# Reading an Antibody Interface: An AP2 Domain-Containing Protein

## The Target and Its Site

The target is an AP2 domain-containing protein from Oxalobacteraceae, and the sequence used here may be one domain of it. AP2 domains are best known for binding DNA. The binder is an antibody Fv, with a heavy chain variable domain (HC) and a light chain variable domain (LC). Residues are numbered sequentially along each chain as shown.

Target sequence: MPIKYVGCYEIDYTAERLRGCGSWGAYVAIFTQSPNPMHRYNVTSKQRVRADQLFATEAEAQEQAADAAQSLVASRQRKYSTGA

Starting binder, which serves as the first reference: VH: EVQLVESGGGLVQPGGSLRLSCAASGFSIYDDFIHWVRQAPGKGLEWLGEILPKVVTTDYADSVKGRFTISADTSKNTAYLQMNSLRAEDTAVYYCARLLGWDSTGDDYYWGQGTLVTVSS VL: DIQMTQSPSSLSASVGDRVTITCRASQDINNFLAWYQQKPGKAPKLLIYSASSLQSGVPSRFSGSGSGTDFTLTISSLQPEDFATYYCQQALQGRLTFGQGTKVEIK

Here is the predicted structure of the unmutated complex.
Amino acid sequence: MPIKYVGCYEIDYTAERLRGCGSWGAYVAIFTQSPNPMHRYNVTSKQRVRADQLFATEAEAQEQAADAAQSLVASRQRKYSTGA
Amino acid sequence: EVQLVESGGGLVQPGGSLRLSCAASGFSIYDDFIHWVRQAPGKGLEWLGEILPKVVTTDYADSVKGRFTISADTSKNTAYLQMNSLRAEDTAVYYCARLLGWDSTGDDYYWGQGTLVTVSS
Amino acid sequence: DIQMTQSPSSLSASVGDRVTITCRASQDINNFLAWYQQKPGKAPKLLIYSASSLQSGVPSRFSGSGSGTDFTLTISSLQPEDFATYYCQQALQGRLTFGQGTKVEIK
């Protein structure tokens, strides 16, 4: 299972073949380090990303999963805008 | 000013469907997680799910997975909660919110006022 | 999912009392815990974030402490406007979870 690190986050990303069409879906799970080094905390359970897209290859889906996970991590860390 | 406004609540029969809206102003929902939370009369807060429109991803509480669907229309800056196969225990005030996450500060939270859904014969 | 257990479920107190509410997480959540106050008919209001950081505009009689799995909200001298229901919320996982709530009532 491919793993990527962005800051204190560990990103597990994968492609899975979708039922009925032979195309691939992009999936991510995100973990962060614990103050206890024996544990990593699950921040985002495995879920489909870029769900409006079908990918022709496993490699393309994995690449898109990794990219989407970076955006997801950024949105978890982002201070919300207070106004216009 | 950041605001979230829920609408679409009302009375519905068991087995019925209802769609709630969460209109955002003062920020774009494209890059933000929007959460749905409900509170049954006299009960506590229950998280239902979230959406991040930018990466087209959702997650749901096990209690509603398969029956409820969260979506967004970024052109209207609005999130939606589609509720199907409604049951009496779904009776609650439904909130949409920007809620504190892992790296959030106190300035990052906002709740709507809530919309009441009553599921009764 | 991380379960949050609050204690007590309710309490009665007089104006001026020191009130203590506890919250326990089913796993280590570091300091990623928030406390909310909710009055009837209103959305929850944030009091404390990051376990011990006071939200802007919240009176200094509110304080939070704890880390890991055990957390405490303290009201040092209860005021009439503090009679409400209080919730903890873990802020570590995106699948957010809340405690069951603690109702603080007039004695």
């Amino acid at each position: 299972m491919p793993i990527k690190y962005v800051g204190c986050y560990e990103i597990d990303y994968t492609a899975e073949r979708l039922r009925g069409c032979g195309s691939w879906g992009a999936y991510v799970a995100i973990f962060t380090q614990s103050p206890n080094p024996m544990h990593r905390y699950n921040v985002t359970s495995k879920q489909r990303v870029r769900a409006d897209q079908l990918f022709a290859t496993e490699a393309e889906a994995q690449e898109q999963a990794a990219d989407a996970a970076q955006s997801l991590v950024a949105s978890r860390q982002r201070k919300y805008s207070t106004g216009a | 000013e950041v605001q979230l406004v829920e609408s679409g609540g009302g009375l519905v029969q068991p087995g019925g469907s209802l769609r709630l809206s969460c209109a955002a102003s003062g920020f774009s929902i494209y890059d933000d997680f929007i959460h749905w939370v409900r509170q049954a009369p006299g009960k506590g807060l229950e998280w239902l799910g979230e959406i991040l429109p930018k990466v087209v991803t959702t997650d749901y509480a096990d209690s509603v997975k398969g029956r409820f669907t969260i979506s967004a229309d970024t052109s209207k800056n609005t999130a939606y909660l589609q509720m199907n196969s409604l049951r009496a225990e779904d009776t609650a005030v439904y909130y949409c919110a920007r809620l504190l996450g892992w790296d959030s500060t106190g300035d990052d939270y906002y709740w709507g006022q809530g919309t009441l859904v009553t599921v009764s014969s | 999912d991380i379960q949050m257990t609050q204690s007590p479920s309710s309490l009665s107190a007089s104006v001026g009392d020191r009130v203590t509410i506890t919250c326990r997480a089913s796993q280590d959540i570091n300091n990623f815990l928030a406390w909310y106050q909710q009055k009837p008919g209103k959305a929850p209001k944030l009091l404390i974030y990051s376990a011990s950081s006071l939200q802007s505009g919240v009176p200094s009689r509110f304080s939070g402490s704890g880390s890991g799995t055990d957390f405490t909200l303290t009201i040092s001298s209860l005021q009439p406007e503090d009679f409400a229901t209080y919730y903890c919320q873990q802020a570590l996982q995106g699948r957010l979870t809340f405690g069951q709530g603690t109702k603080v009532e007039i004695k």

Structures and outcomes alike come from computation, not measurement, so the effects described here are a model's expectations and may not match real binding.

The site combines three surfaces. A helix offers target residues Ala68, Ser71, Leu72, Ser75 and Arg76. A strand offers Tyr41, Asn42 and Val43. Two loops, one from Ser45 to Asp52 and one from Arg78 to Thr82, complete it. The site is rich in positive charge, with Arg48, Arg50, Arg76, Arg78 and Lys79, but Leu72 and Val49 give it nonpolar patches. HC covers the helix and loops, while LC sits mostly against the strand.

## The Asn42 Strand and the Arg50 Loop

Step 1 takes LC glutamine 93 to asparagine, in CDR3. The mutation is predicted to be stabilizing for binding, and it enters the reference. Gln93 hydrogen-bonds through its side chain to the backbone of target Asn42. Asn93 keeps that bond and adds one to the Asn42 side chain. The shorter amide probably suits this polar spot better, and since the mutation is made alone, the predicted gain belongs to it.

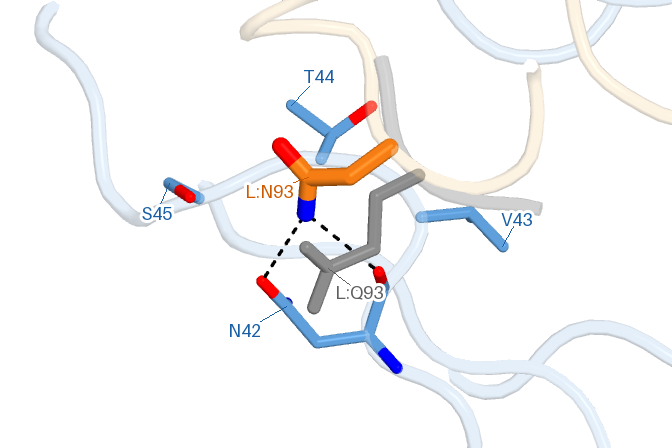
LC glutamine 93 to asparagine near target Asn42, Val43, Thr44 and Ser45, with the old side chain in gray, the new one in orange and the target's residues in blue. These views use one predicted model apiece and draw its polar contacts as dashes; the text follows the consensus of the predictions, so the two can differ.

Step 2 combines three HC mutations: lysine 54 to tyrosine, valine 56 to histidine and tyrosine 110 to isoleucine. What the set does, basically, is reduce predicted binding, and by a large margin, so the reference stands. In the reference, Lys54 packs against target Ser71 and its backbone hydrogen-bonds to Arg50. Val56 pairs backbone to backbone with Arg50 and Ala51 and packs along Arg50, Ala51 and Asp52. Tyr110 has no steady contact. The model finds no placement it trusts for the variant, so there are no new contacts to compare. Histidine is larger and more polar than valine, which may suit this loop poorly, but the three mutations cannot be separated.

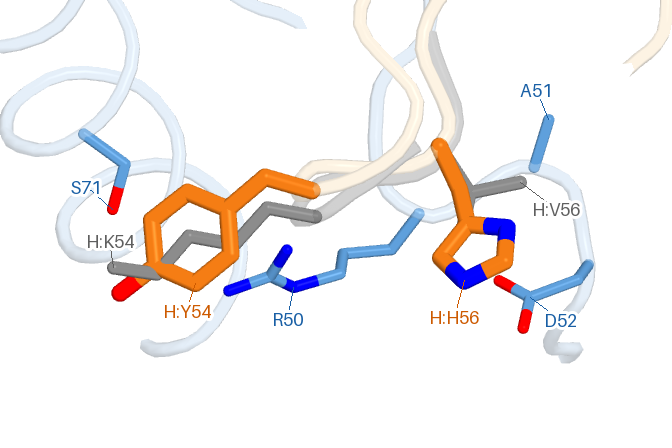
HC valine 56 to histidine and lysine 54 to tyrosine, with target Arg50, Ala51, Asp52 and Ser71.

## The Helix Face and Its Neighbours

Step 3 pairs HC phenylalanine 33 to tyrosine with LC arginine 95 to glutamine. The predicted effect on binding is strongly negative, and neither mutation is kept. Phe33 lies on the target helix, against Leu72, Ser75 and Arg76. Tyr33 gains a hydrogen bond to Arg76 but touches only that residue. LC Arg95 merely grazes target Ser45, and Gln95 has no steady contact. Nearby, HC Asp32 stops packing on Arg78 and Val56 loses its backbone bond with Arg50. The added polar group probably does not repay the lost nonpolar contact.

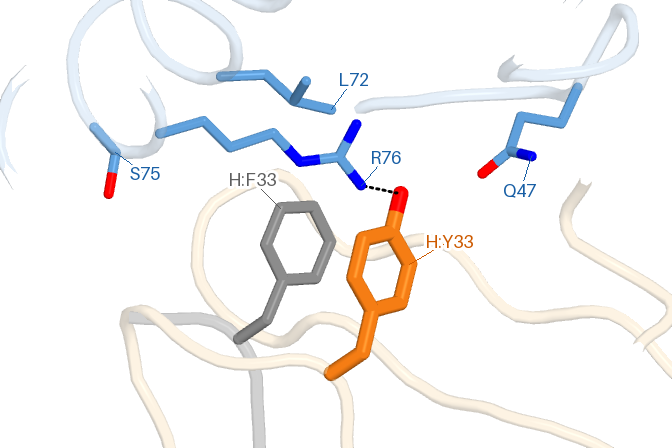
HC phenylalanine 33 to tyrosine, with target Gln47, Leu72, Ser75 and Arg76.

Step 4 brings HC aspartate 32 to histidine, HC threonine 57 to glutamine and LC asparagine 30 to proline. Predicted binding deteriorates severely versus the reference, which is left unchanged. Asp32 forms a salt bridge with target Arg78, whereas His32 only brushes Ser75. Thr57 hydrogen-bonds to Gln47 and to the backbone of Arg48. Gln57 loses both bonds, though it packs on Val49 and Leu72. LC residue 30 packs on Tyr41 either way. Both backbone bonds of HC Val56 also vanish. Losing a negative charge opposite an arginine is a likely part of the cost, but the mutations share the result.

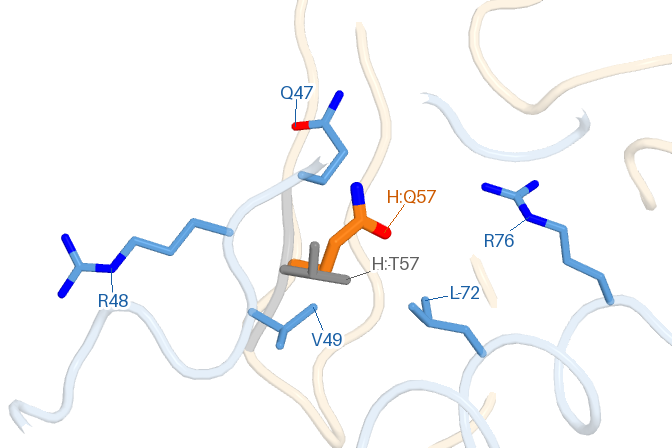
HC threonine 57 to glutamine, with target Gln47, Arg48, Val49, Leu72 and Arg76.

Step 5 changes HC threonine 58 to lysine and HC aspartate 59 to serine, at the edge of CDR2. For this pair, predicted binding to the target is lower, and the reference carries on without it. Thr58 lightly touches target Gln47 and Arg48, and Lys58 touches nothing steadily. Residue 59 grazes Gln47 before and after. Such slim contacts explain little. Charge may matter more, since both mutations make the binder more positive beside a target surface that is already positive.

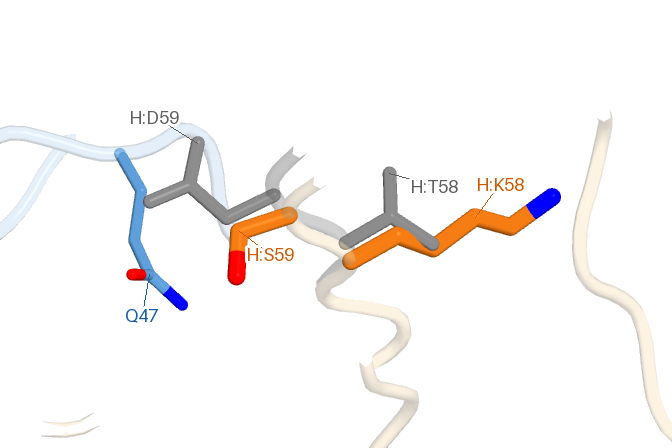
HC threonine 58 to lysine and aspartate 59 to serine, with target Gln47.

Step 6 takes HC glutamate 50 to glycine and HC leucine 52 to alanine. The pair is predicted to be strongly destabilizing for binding, and the reference keeps both original residues. Glu50 forms a salt bridge with target Arg76, and Leu52 packs on Leu72 and Ser75. The model has no trustworthy placement for the variant. Glycine carries no charge for Arg76 and alanine offers less nonpolar surface, so both losses are plausible causes, in unknown proportion.

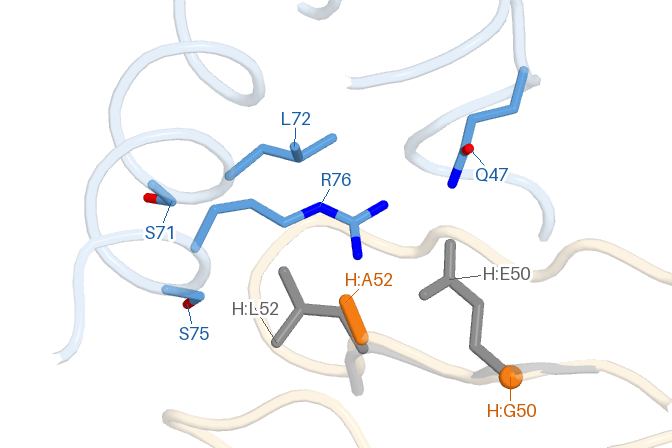
HC leucine 52 to alanine and glutamate 50 to glycine, laid onto the earlier design's pose, with target Gln47, Ser71, Leu72, Ser75 and Arg76.

Step 7 joins HC arginine 98 to glycine, HC tyrosine 110 to leucine and LC glycine 94 to arginine. What these mutations do together, basically, is sharply reduce predicted binding, and none is adopted. HC Arg98 sits near target Arg78, like charge beside like charge. Tyr110 has no steady contact, and LC Gly94 pairs with Val43 backbone to backbone. Again the variant's placement is too uncertain to read. A large positive side chain at LC 94 may be unwelcome near target Arg76, but nothing isolates it.

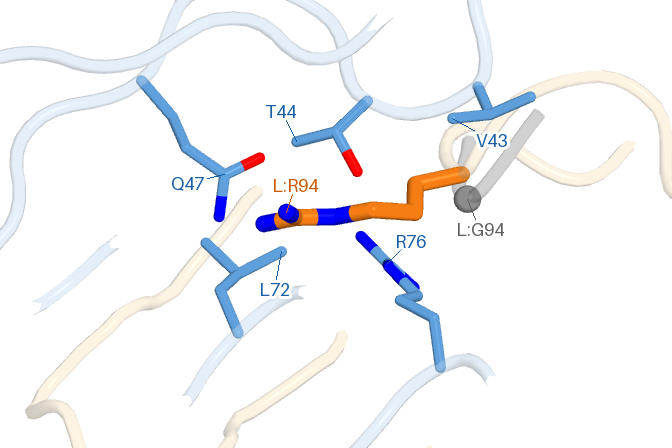
LC glycine 94 to arginine, laid onto the earlier design's pose, with target Val43, Thr44, Gln47, Leu72 and Arg76.

Step 8 sets HC phenylalanine 33 to methionine beside LC asparagine 93 to leucine. The effect on predicted binding is negative and large, so the reference does not move. Phe33 covers target Leu72, Ser75 and Arg76, and LC Asn93 holds its two hydrogen bonds to Asn42. No reliable pose emerges for the variant. Leucine's side chain cannot hydrogen-bond, which may well hurt at LC 93. How much the exchange at HC 33 contributes remains open.

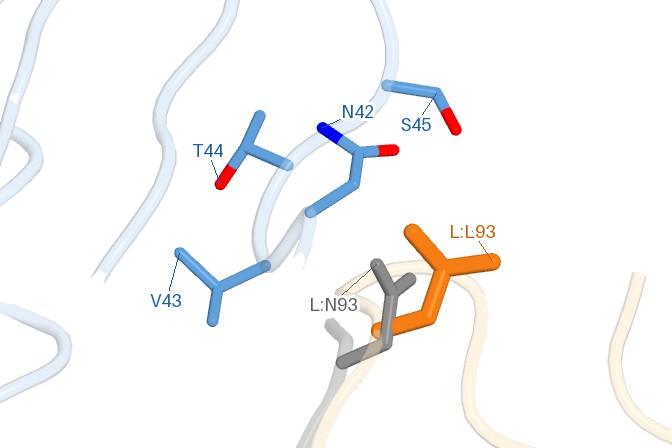
LC asparagine 93 to leucine, with target Asn42, Val43, Thr44 and Ser45.

Step 9 applies three HC mutations: leucine 52 to phenylalanine, aspartate 59 to glycine and tyrosine 110 to phenylalanine. Predicted binding deteriorates versus the reference, and the set is dropped. Phe52 keeps Leu52's contacts with target Leu72 and Ser75 and adds Ser71. Residue 59 loses its faint touch on Gln47, and residue 110 has no steady contact in either form. Elsewhere, Asp32 no longer packs on Arg78 and Val56 loses its backbone bond with Arg50. The larger ring may disturb these neighbours, so a longer contact list at one position need not mean a better interface.

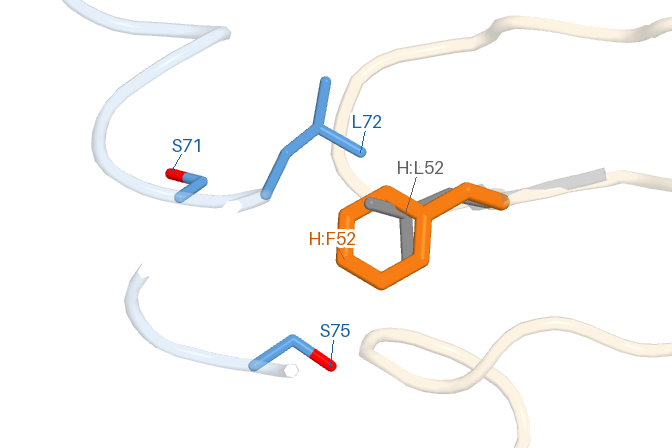
HC leucine 52 to phenylalanine, with target Ser71, Leu72 and Ser75.

## The Arg78 to Thr82 Loop and Its Surroundings

Step 10 couples HC arginine 98 to leucine with LC glycine 94 to serine. For this pair, predicted binding to the target is higher, and both mutations join the reference. Leu98 removes the positive charge near target Arg78 and packs on Tyr80 instead. LC Ser94 keeps the backbone pairing with Val43 and adds a hydrogen bond to Arg76. HC Asp32 now also packs on Tyr80, while Trp102 loses its contact with Arg76. Relief of like-charge repulsion is a reasonable explanation, though the two mutations share the credit.

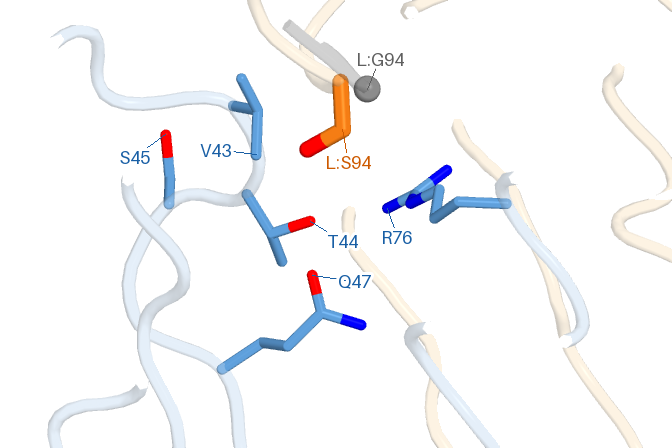
LC glycine 94 to serine, with target Val43, Thr44, Ser45, Gln47 and Arg76.

Step 11 makes three HC mutations: valine 56 to alanine, aspartate 103 to alanine and aspartate 108 to glutamate. The set is predicted to be stabilizing for binding and becomes part of the reference. Ala56 keeps its backbone pairing with target Ala51 and its packing on Arg50 and Asp52, but loses the pairing with Arg50. Asp103 only grazes Tyr9 and Gln77, whereas Ala103 packs on Arg76 and Gln77. At 108, packing shifts from Lys79 and Tyr80 to Tyr80 and Ser81, and a hydrogen bond to the Tyr80 backbone goes. Val55 newly reaches Val49 and Leu72, and Trp102 reaches Ile30. LC Ser94 loses its bond to Arg76. The added nonpolar contact probably helps, but no single mutation can claim the gain.

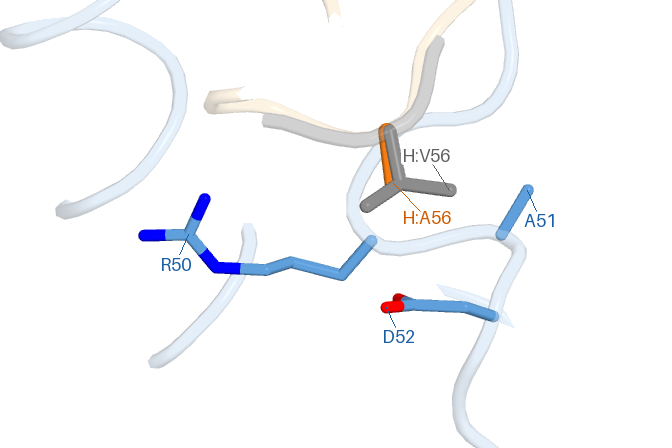
HC valine 56 to alanine, with target Arg50, Ala51 and Asp52.

Step 12 returns HC glutamate 108 to aspartate, by itself. What this does, basically, is leave predicted binding about as it was, and the reference retains glutamate. Glu108 packs on target Tyr80 and Ser81, Asp108 on Lys79 and Tyr80. The charge is the same and the contacts are similar, so the choice of acid here probably matters little.

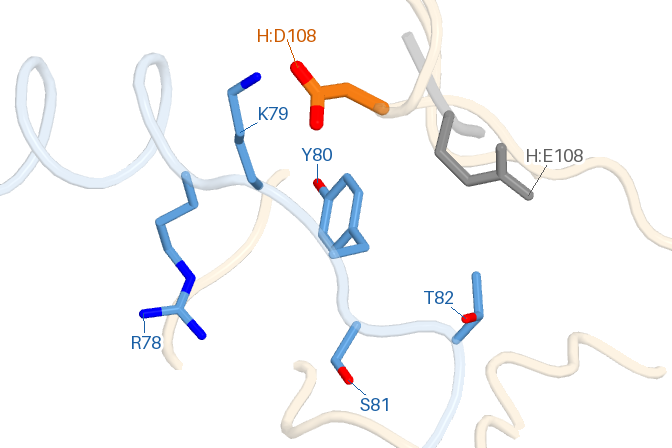
HC glutamate 108 to aspartate, with target Arg78, Lys79, Tyr80, Ser81 and Thr82.

Step 13 tries HC glycine 106 to histidine with LC leucine 92 to threonine. The effect on predicted binding is negative, and the reference stays put. Gly106 barely meets target Lys79, while His106 hydrogen-bonds to the Arg78 backbone and packs on Lys79 and Tyr80. LC Thr92 keeps Leu92's packing on Tyr41 and adds a hydrogen bond. Against these gains, HC Asp32 loses its bond to Tyr80, Trp102 its packing on Val73, and LC Asp28 its bond to Tyr41. The contacts point both ways and do not settle the matter.

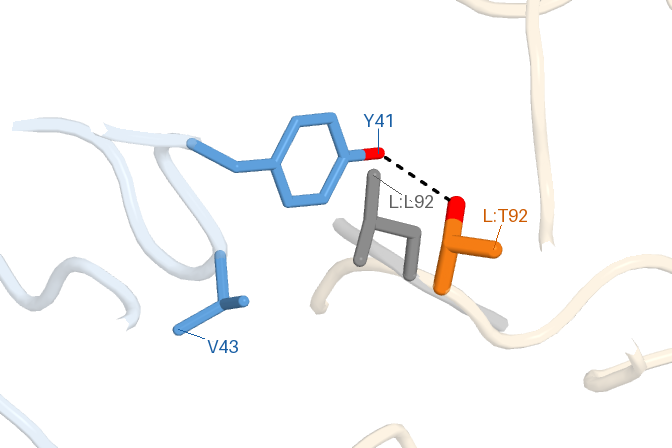
LC leucine 92 to threonine, with target Tyr41 and Val43.

Step 14 alters HC aspartate 32 to tyrosine, HC leucine 98 to isoleucine and HC alanine 103 to isoleucine. Predicted binding falls far below the reference, and all three are set aside. Asp32 has a salt bridge with target Arg78 and a hydrogen bond to Tyr80. Tyr32 still packs on both residues but makes neither bond. Ile98 packs on Tyr80 as Leu98 does, and Ile103 keeps Gln77 but loses Arg76. The missing negative charge at 32 is the likeliest contributor, though not an isolated one.

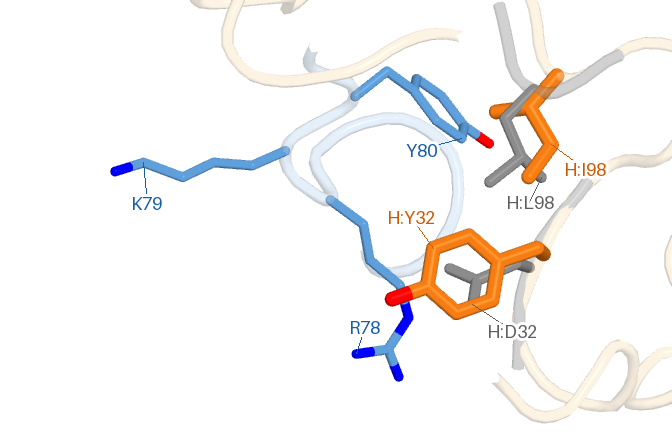
HC aspartate 32 to tyrosine and leucine 98 to isoleucine, with target Arg78, Lys79 and Tyr80.

Step 15 assembles HC leucine 52 to tyrosine, HC threonine 58 to valine and HC tyrosine 110 to leucine. For this set, predicted binding to the target is much lower, and the reference is retained. Tyr52 keeps Leu52's packing and adds contacts with target Ser71, including a hydrogen bond to its backbone. Val58 loses a faint touch on Gln47. Tyr110, which in the current reference packs on Tyr80 and Thr82, gives way to a leucine with no steady contact. That lost aromatic contact may contribute, but the set cannot be untangled.

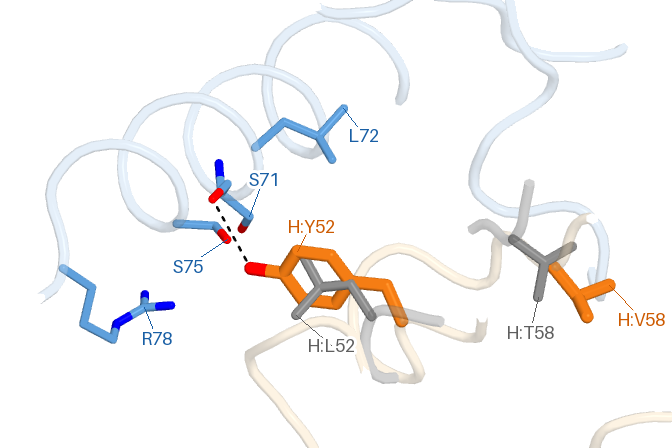
HC leucine 52 to tyrosine and threonine 58 to valine, with target Ser71, Leu72, Ser75 and Arg78.

Step 16 matches HC aspartate 32 to valine with LC aspartate 28 to arginine. The pair is predicted to be destabilizing for binding, and it is not carried forward. Val32 still packs on target Arg78 and Tyr80 but has no salt bridge or hydrogen bond. HC Asp31 picks up a salt bridge with Arg78. LC Asp28 hydrogen-bonds to Tyr41 and packs on it, whereas Arg28 hardly reaches it, and LC Asn30 loses Tyr41 too. Loss of polar and charged partners on both chains fits the decline.

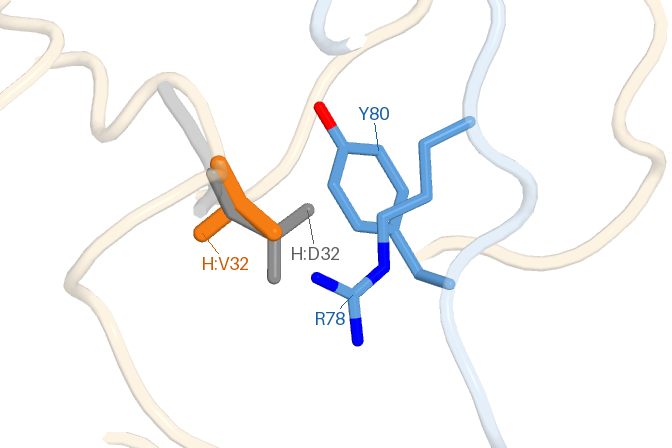
HC aspartate 32 to valine, with target Arg78 and Tyr80.

Step 17 changes HC glycine 106 to arginine, alone. Predicted binding holds about steady versus the reference, which keeps glycine. Arg106 packs on target Lys79, where Gly106 only grazes it. Placing positive beside positive may cancel the benefit of extra contact.

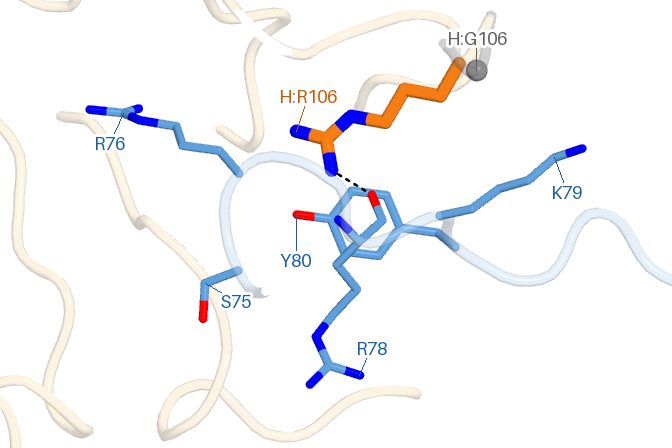
HC glycine 106 to arginine, with target Ser75, Arg76, Arg78, Lys79 and Tyr80.

## The Whole Interface

The best design overall is the reference set at step 11. It carries LC Asn93 and Ser94 with HC Ala56, Leu98, Ala103 and Glu108, and its predicted binding is far better than the starting design's.

Final binder: VH: EVQLVESGGGLVQPGGSLRLSCAASGFSIYDDFIHWVRQAPGKGLEWLGEILPKVATTDYADSVKGRFTISADTSKNTAYLQMNSLRAEDTAVYYCALLLGWASTGDEYYWGQGTLVTVSS VL: DIQMTQSPSSLSASVGDRVTITCRASQDINNFLAWYQQKPGKAPKLLIYSASSLQSGVPSRFSGSGSGTDFTLTISSLQPEDFATYYCQQALNSRLTFGQGTKVEIK

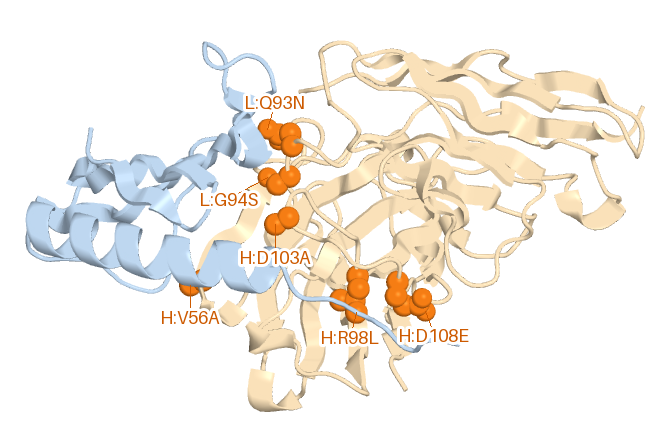
The whole final complex, with the target in pale blue, the binder in pale orange and the side chains that differ from the start as orange spheres.

## What This Target Wants from a Binder

The predictions favor negative charge opposite the target's arginines. HC Asp32 faces Arg78 and Glu50 faces Arg76. Every replacement tried at these two positions removes the charge and comes with a predicted loss, though always alongside other mutations.

Against the helix, they favor nonpolar side chains of the right size: phenylalanine at HC 33 and leucine at HC 52. Larger or more polar replacements there sometimes gain contacts, yet every set containing one is predicted to bind worse. By the Arg50 loop, small Ala56 belongs to a successful set, and Thr57 supplies hydrogen bonds to Gln47 and the Arg48 backbone.

Near the second loop, Leu98 and Ala103 appear in improving sets, Tyr110 packs on Tyr80 and Thr82, and either acid seems to serve at 108. On LC, Asn93 has the clearest support, because it is tested alone. Its bond to the Asn42 backbone persists in the final design, although the extra side-chain bond does not. Asp28, Asn30 and Leu92 together surround Tyr41.

What to avoid is mainly the loss of a charge partner, and probably new positive charge near this positive surface, though arginine at HC 106 is predicted to be tolerated. Most of these lessons rest on combined mutations, so single changes are the natural next test.